# Fitting a helical minibinder to a DUF6881 domain

This site on a DUF6881 domain-containing protein poses a mixed chemical problem. Aromatic and aliphatic side chains lie among charged groups and exposed loop backbone, so a binder must cover oily surface while accommodating polar neighbours. Every structure and outcome here is a computed prediction, and none comes from an experiment.

Target sequence: MALAVDYIKVGWKQNALDTPLLLYSELDDKRWEVRKVEVFPDGSLGYADRSTPEGTTFLSLEPLPTLLQIALMPEFDAVAITKDEFETIWLKATVRTSEA

Starting 94-residue minibinder: NEEEEIEKEIEEFMEQFKKSFGDKPSEKFEKLMKLVREFFKKVVKVTSRKEYRKVEKEIIKKLKKDFPPYEIFFFLYLLQRLFFRHLRRRKRKQ

Modelled complex:
Amino acid sequence: MALAVDYIKVGWKQNALDTPLLLYSELDDKRWEVRKVEVFPDGSLGYADRSTPEGTTFLSLEPLPTLLQIALMPEFDAVAITKDEFETIWLKATVRTSEA
Amino acid sequence: NEEEEIEKEIEEFMEQFKKSFGDKPSEKFEKLMKLVREFFKKVVKVTSRKEYRKVEKEIIKKLKKDFPPYEIFFFLYLLQRLFFRHLRRRKRKQ
Repeated sequence: MALAVDYIKVGWKQNALDTPLLLYSELDDKRWEVRKVEVFPDGSLGYADRSTPEGTTFLSLEPLPTLLQIALMPEFDAVAITKDEFETIWLKATVRTSEA
Repeated sequence: NEEEEIEKEIEEFMEQFKKSFGDKPSEKFEKLMKLVREFFKKVVKVTSRKEYRKVEKEIIKKLKKDFPPYEIFFFLYLLQRLFFRHLRRRKRKQ
């Protein structure tokens, strides 16, 4: 009964509308987001977790689709990542950008 | 003027959304485009995160009836970006 079981990184191939370049998600066993980091083209970072559901970005109100399902959208690259890779970007986001 | 900029922004989002979902002449696709336009217009008028989350919950309920999770996932990210762009724009004018 792990709280977080999957870590993913989703890249947005074409950014014409100020969409994030990269989305990092920590997911529980039912694919609900537990933590999220968004990396934007200007280098800024957004983040969210359960204790700050209205931080600089939002946790999803829906379970996330599987990596295979996300990959069906041609705009996205989606890969599994390690917990260590997620923790690295999480620390970067929360140490420097705790406010909007 | 600002209303013209908002409409132009909505049209830009609609074009990107169309390309992502294919430009197929089907009843399902037409219903989706009407719903997307309706909700984009709502999002540009909200002024708070709390109001935005209410709109987001509303469209999720409507989309889940007919659309798979990956299309909903993509659309919600576009909607979120439109909201933050408009929130930022309003902040600059104050």

Each candidate is made from and compared with the reference, the best design so far. Target residues are marked as such; all others belong to the binder.

## Gln16→Glu and Gln80→Glu

Problem: Are Gln16→Glu and Gln80→Glu worth making?

Solution: Probably not; binding is predicted to fall. In the reference, Gln16 rests against target Leu17 and Gln80 against target Phe58. The candidate cannot be placed reliably, so repulsion between the new acids and this acid-rich site is only a guess. The starting design remains the reference.

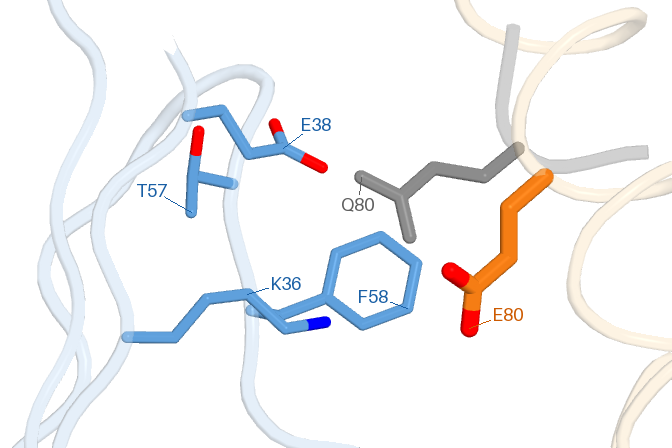
Gln80→Glu, with the old side chain gray, the new one orange, and target Lys36, Glu38 and Phe58 blue. Only one of the repeated predictions is pictured each time, with dashes for its possible hydrogen bonds; a bond that most other predictions lack is treated as absent in the text.

## Tyr52→Phe and Tyr70→Gly

Problem: Would Tyr52→Phe with Tyr70→Gly make a stronger or weaker binder?

Solution: Stronger, by prediction, and this becomes the reference. Position 52 still meets target Phe58 without its hydroxyl. Gly70 gives up most of tyrosine's contact with target Gln69, Leu72 and Met73, but its neighbours compensate: Pro69 reaches target Gln69, and Glu71 reaches target Met73. Removing the ring may let helix 4 settle better, though neither substitution is tested alone.

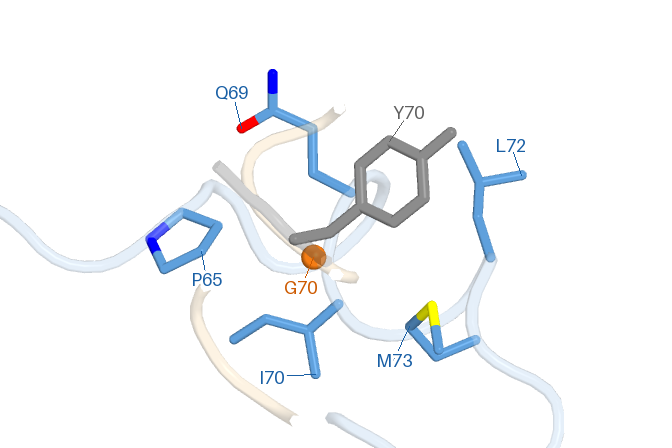
Tyr70→Gly beside target Gln69, Leu72 and Met73.

## Lys19→Pro and Arg81→Lys

Problem: What do Lys19→Pro and Arg81→Lys do to binding?

Solution: They greatly weaken predicted binding and are discarded. Lys19 only grazes the target, while Arg81 lies against target Thr19 and Phe40. Proline may disrupt helix 1, but without a dependable pose for the candidate, the cause stays open.

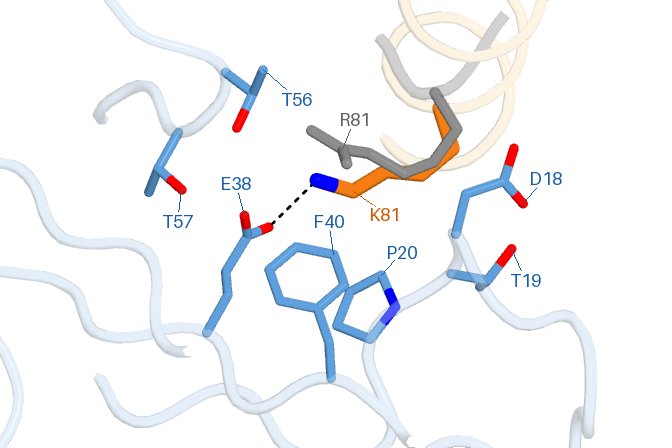
Arg81→Lys near target Asp18, Thr19 and Phe40.

## Tyr77→Phe and Phe84→Leu

Problem: Is a candidate with Tyr77→Phe and Phe84→Leu expected to keep, gain or lose binding?

Solution: It is expected to keep it, and the reference stands. Phe77 loses a hydrogen bond to target Glu38 but retains target Trp12, Pro20 and Leu23, while Leu84 still covers target Phe58. The tyrosine hydroxyl appears dispensable.

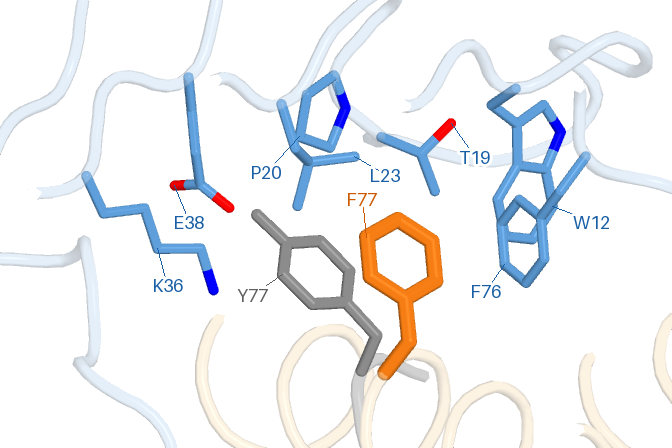
Tyr77→Phe among target Trp12, Leu23 and Glu38.

## Phe39→Ala, Pro68→Glu, Phe73→Trp and Arg81→Val

Problem: Are Phe39→Ala, Pro68→Glu, Phe73→Trp and Arg81→Val a help, a hindrance or neither?

Solution: A predicted help, and all four enter the reference. Trp73 keeps phenylalanine's contacts with target Leu23, Leu64, Pro65 and Phe76 and adds target Val10, Ile70 and Met73. Val81 retains target Thr19 but loses target Phe40, and positions 39 and 68 make no lasting contact. The larger indole plausibly fills a hydrophobic pocket better, although its share of the gain is not isolated.

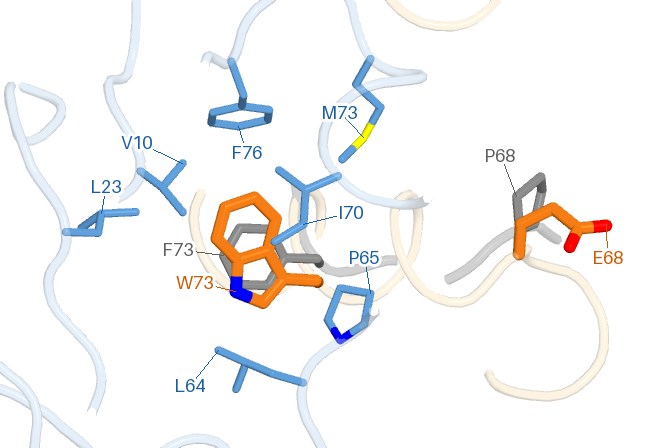
Phe73→Trp and Pro68→Glu with target Val10, Ile70 and Phe76.

## Phe13→Met and Trp73→Ile

Problem: Is it worth combining Phe13→Met with Trp73→Ile?

Solution: Probably not; predicted binding falls steeply, and the reference stays. Ile73 reaches only target Pro65 in the pocket, Met13 loses phenylalanine's contact with target Leu17, and the binder shifts. An underfilled pocket is a likely contributor.

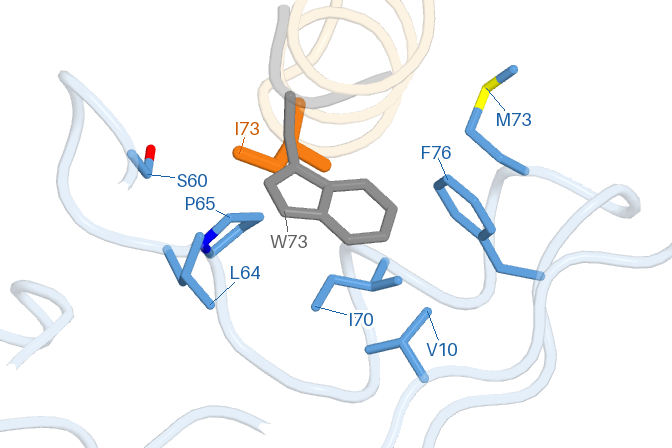
Trp73→Ile facing target Val10, Pro65 and Phe76.

## Phe13→Met, Arg49→Glu, Tyr77→Lys and Gln80→Leu

Problem: With Phe13→Met, Arg49→Glu, Tyr77→Lys and Gln80→Leu, is the binder stronger or weaker?

Solution: Weaker, as modelled, so none is kept. Lys77 still touches target Trp12 and Leu23, but puts a positive charge beside target Lys36, formerly tyrosine's hydrogen-bond partner. Met13 leaves target Leu17, while Glu49 and Leu80 retain target Phe58. Repulsion between the lysines may explain part of the loss.

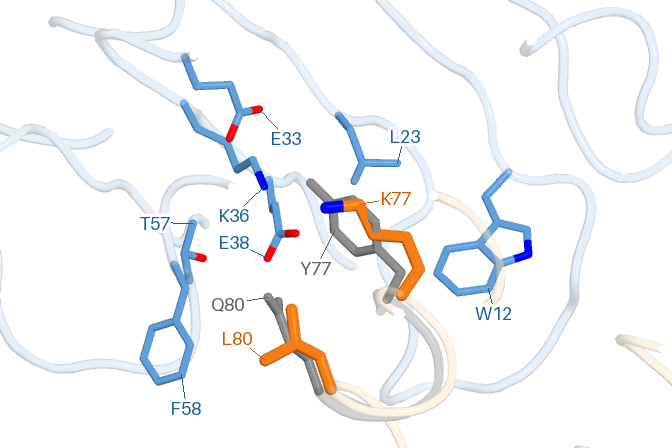
Tyr77→Lys and Gln80→Leu near target Trp12, Lys36 and Phe58.

## Tyr77→Leu

Problem: What does Tyr77→Leu do to binding?

Solution: It strengthens predicted binding and joins the reference. Leucine gives up the hydrogen bond to target Lys36, keeps target Trp12 and Leu23, and adds target Phe76. Elsewhere, Arg85 gains a hydrogen bond to the backbone of target Leu17. This lone substitution suggests that a compact hydrophobic fit matters more here than a polar tip.

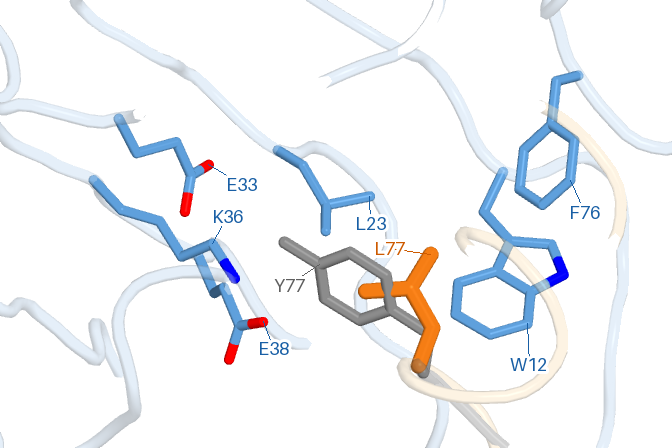
Tyr77→Leu among target Trp12, Leu23 and Phe76.

## Lys64→Leu

Problem: Should we expect Lys64→Leu to keep, gain or lose binding?

Solution: A loss is expected, so Lys64 stays. Lysine lies along target Glu62 and forms a salt bridge with it. Leucine hardly reaches that residue and has no charge to offer, which probably accounts for the decline.

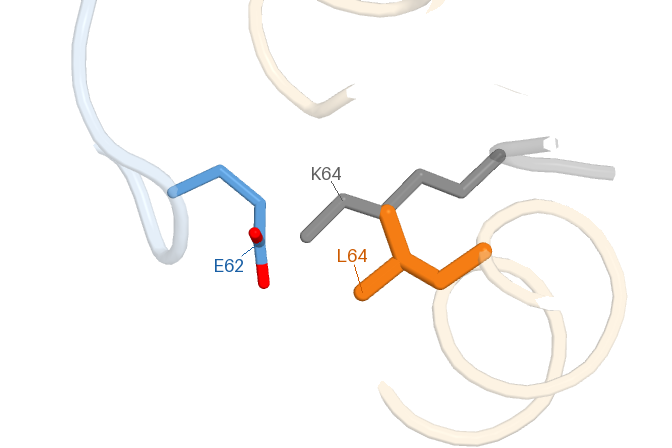
Lys64→Leu opposite target Glu62.

## Arg53→Leu and Gln80→Thr

Problem: What is the verdict on Arg53→Leu with Gln80→Thr: help, hindrance or neither?

Solution: A predicted hindrance, and the pair is dropped. Both positions still touch target Phe58, and Leu53 retains target Leu61. However, leucine cannot replace arginine's hydrogen bond to the backbone of target Leu59. That is a plausible cost, though Thr80 may also contribute.

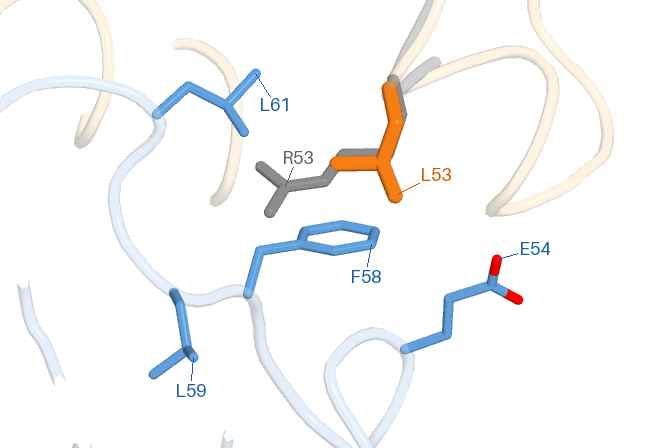
Arg53→Leu beside target Phe58, Leu59 and Leu61.

## Ser20→Arg, Arg53→Leu, Lys65→Pro and Trp73→Leu

Problem: Are Ser20→Arg, Arg53→Leu, Lys65→Pro and Trp73→Leu worthwhile together?

Solution: Probably not; a large fall in binding is predicted, and the reference holds. Arg20 gains a salt bridge to target Glu75, but Leu73 loses target Val10, Leu64 and Met73, and Leu53 again forfeits its hydrogen bond. Pro65 has no stable target contact but may distort helix 3. These costs seem to outweigh the new charge pair.

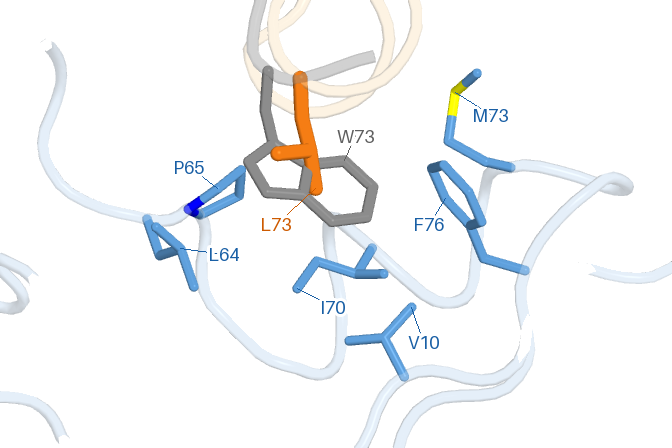
Trp73→Leu facing target Val10, Leu64 and Met73.

## Ile60→Gln, Pro69→Glu, Leu77→Tyr and Leu78→Phe

Problem: Would Ile60→Gln, Pro69→Glu, Leu77→Tyr and Leu78→Phe give a stronger or weaker binder?

Solution: Far weaker, by prediction, and none carries forward. Gln60 loses isoleucine's packing against target Leu61 and Glu62, while Glu69 stays on target Gln69. Tyr77 trades target Leu23 and Phe76 for a hydrogen bond to target Glu38, and Phe78 meets target Trp12 and Thr19. The binder shifts, perhaps because the adjacent rings are too bulky.

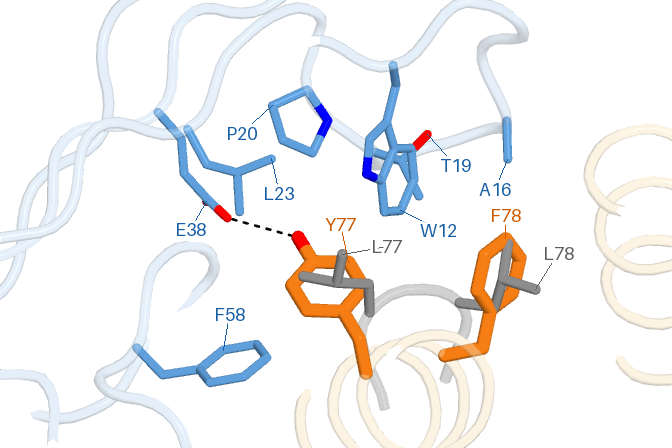
Leu77→Tyr and Leu78→Phe near target Trp12, Thr19 and Glu38.

## Phe83→Ile

Problem: How does Phe83→Ile affect binding?

Solution: It sharply weakens predicted binding, so Phe83 remains. The reference sets this ring against target Phe58, whereas the candidate has no trustworthy pose. Shorter, branched isoleucine may be unable to replace ring-to-ring packing, but there are no new contacts to confirm this.

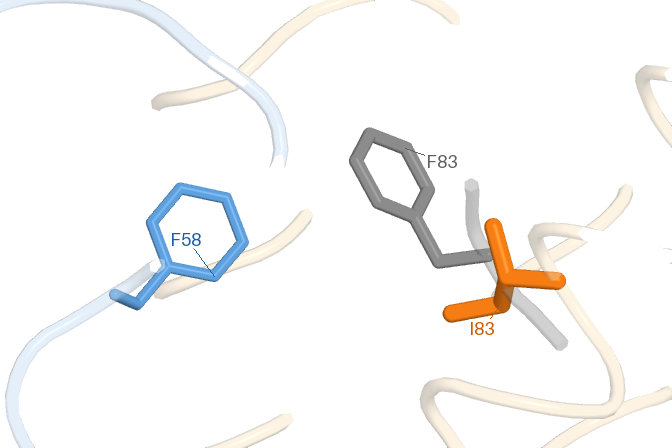
Phe83→Ile beside target Phe58.

## Arg85→Glu

Problem: Is the Arg85→Glu candidate likely to keep, gain or lose binding?

Solution: It is predicted to lose binding and is set aside. Arg85 forms a salt bridge with target Asp18 and a hydrogen bond to the backbone of target Leu17. Glutamate loses both and brings two acids together, suggesting that this loop prefers a positive partner.

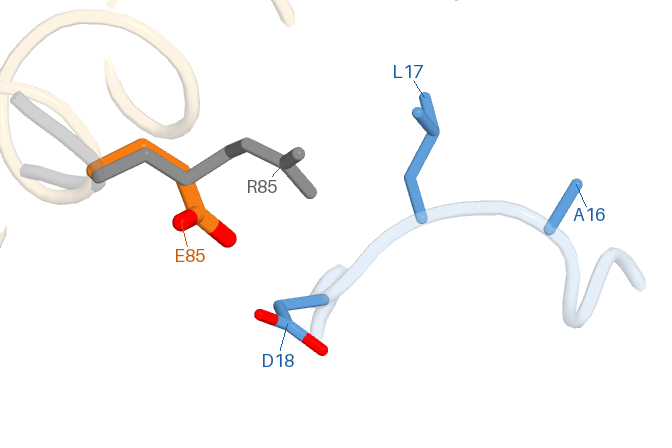
Arg85→Glu opposite target Leu17 and Asp18.

## Glu12→Ile, Gln80→Glu, Arg85→His and Arg88→His

Problem: Do Glu12→Ile, Gln80→Glu, Arg85→His and Arg88→His help, hinder or do neither?

Solution: They hinder predicted binding, leaving the reference unchanged. Ile12 gains packing against target Leu17, but neither histidine holds a target contact, so the salt bridge to target Asp18 disappears. Glu80 stays on target Phe58 but sits near the like charge of target Glu38. Poorer charge matching is a reasonable explanation.

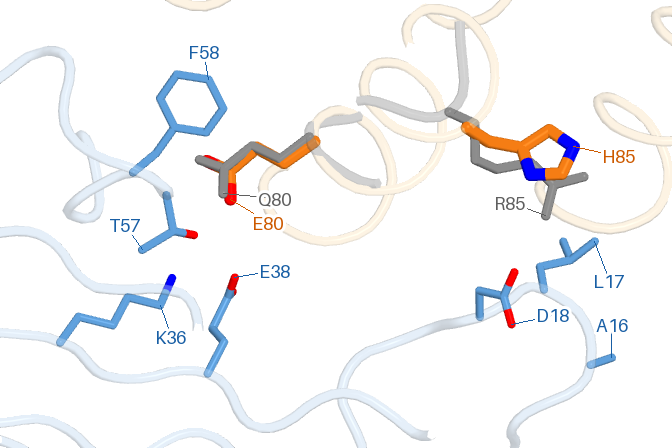
Gln80→Glu and Arg85→His with target Asp18, Glu38 and Phe58.

## Phe13→Leu and Leu63→Ala

Problem: Is Phe13→Leu with Leu63→Ala worth adopting?

Solution: Not for binding; no real change is expected, and the reference stays. Leu13 and Gln16 lose touch with target Leu17, Arg85 loses its hydrogen bond there, and position 63 has no regular target partner before or after. These contacts apparently contribute little.

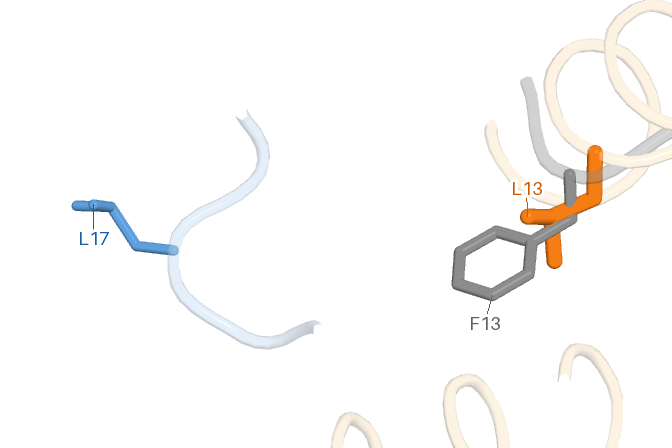
Phe13→Leu near target Leu17.

## Glu71→Leu and Leu77→Phe

Problem: Do Glu71→Leu and Leu77→Phe leave the binder stronger or weaker?

Solution: Weaker, as computed, and neither is retained. Leu71 makes fuller contact with target Met73. Phe77 keeps target Trp12 and Leu23 but exchanges target Phe76 for target Pro20, and Arg85 loses its salt bridge. A ring at position 77 may fit less well than leucine even without a hydroxyl, though Leu71 could share responsibility.

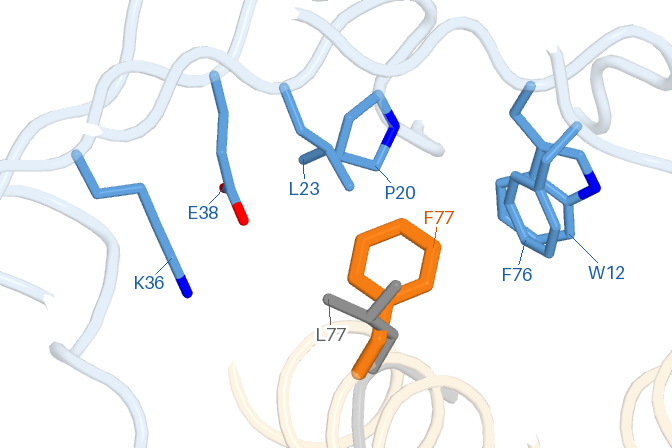
Leu77→Phe among target Trp12, Pro20 and Phe76.

## Val81→Thr and Arg85→His

Problem: What happens to binding with Val81→Thr and Arg85→His?

Solution: It is predicted to weaken, so both are dropped. The more polar Thr81 keeps target Thr19 but loses target Trp12. His85 preserves the hydrogen bond to the backbone of target Leu17 but lacks the salt bridge to target Asp18. Histidine is mostly neutral, so lost charge and lost packing may both matter.

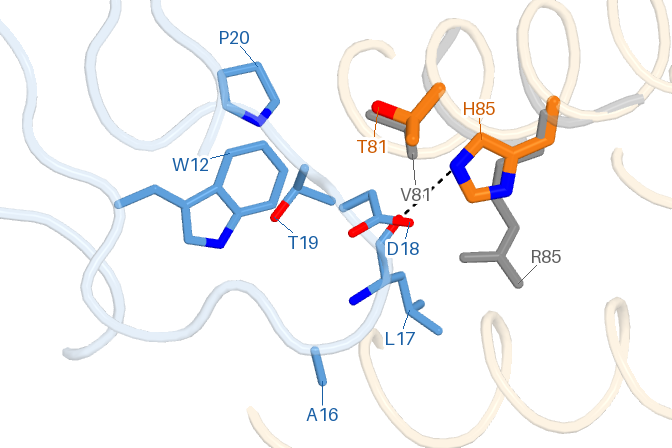
Val81→Thr and Arg85→His near target Trp12, Asp18 and Thr19.

## Leu78→Ile

Problem: Would you expect Leu78→Ile to keep, gain or lose binding?

Solution: A loss is predicted, and Leu78 stays. Both isomers lie against target Trp12, and Ser20 even gains a hydrogen bond to target Glu75, so the contacts do not explain the result. Isoleucine's branching near the backbone may suit the helix less well.

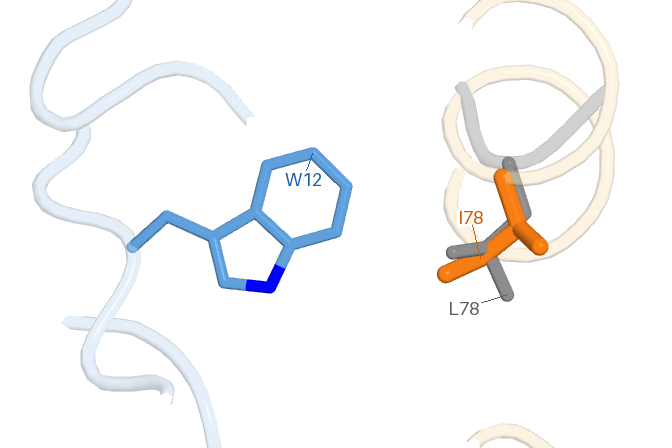
Leu78→Ile beside target Trp12.

## The final design

The best design is the candidate that introduces Tyr77→Leu. It also carries Phe39→Ala, Tyr52→Phe, Pro68→Glu, Tyr70→Gly, Phe73→Trp and Arg81→Val. It is predicted to bind far better than the start, and its interface is modelled with confidence.

Final sequence: NEEEEIEKEIEEFMEQFKKSFGDKPSEKFEKLMKLVREAFKKVVKVTSRKEFRKVEKEIIKKLKKDFEPGEIWFFLLLLQVLFFRHLRRRKRKQ

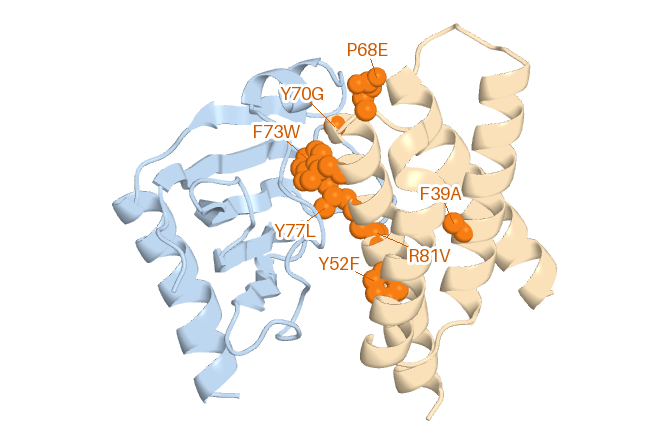
The final complex, with the target pale blue, the binder pale orange and side chains that differ from the start as orange spheres.

## What this target wants from a binder

The predictions favor a carefully sized hydrophobic face on helix 4. Tryptophan at 73 spans the pocket lined by target Val10, Leu64, Pro65, Ile70, Met73 and Phe76, although it is only ever changed alongside other residues. Single substitutions support leucine at 77 and 78, against target Trp12, and phenylalanine at 83, against target Phe58. Phe74 and Val81 add further packing on target Trp12.

Around that face, the predictions favor positive side chains: Lys64 for target Glu62, Arg85 for target Asp18 and, less certainly, Arg53 for the backbone of target Leu59. Positions 13 and 84 appear to tolerate leucine, and position 70 can do without a side chain.

The predictions argue against acids at 80 or 85, lysine at 77, smaller aliphatic residues at 73, rings in place of Leu77, and prolines within helices 1 and 3, though most of these warnings come from combined substitutions. Even conservative swaps need care, since isoleucine at either 78 or 83 lowers predicted binding.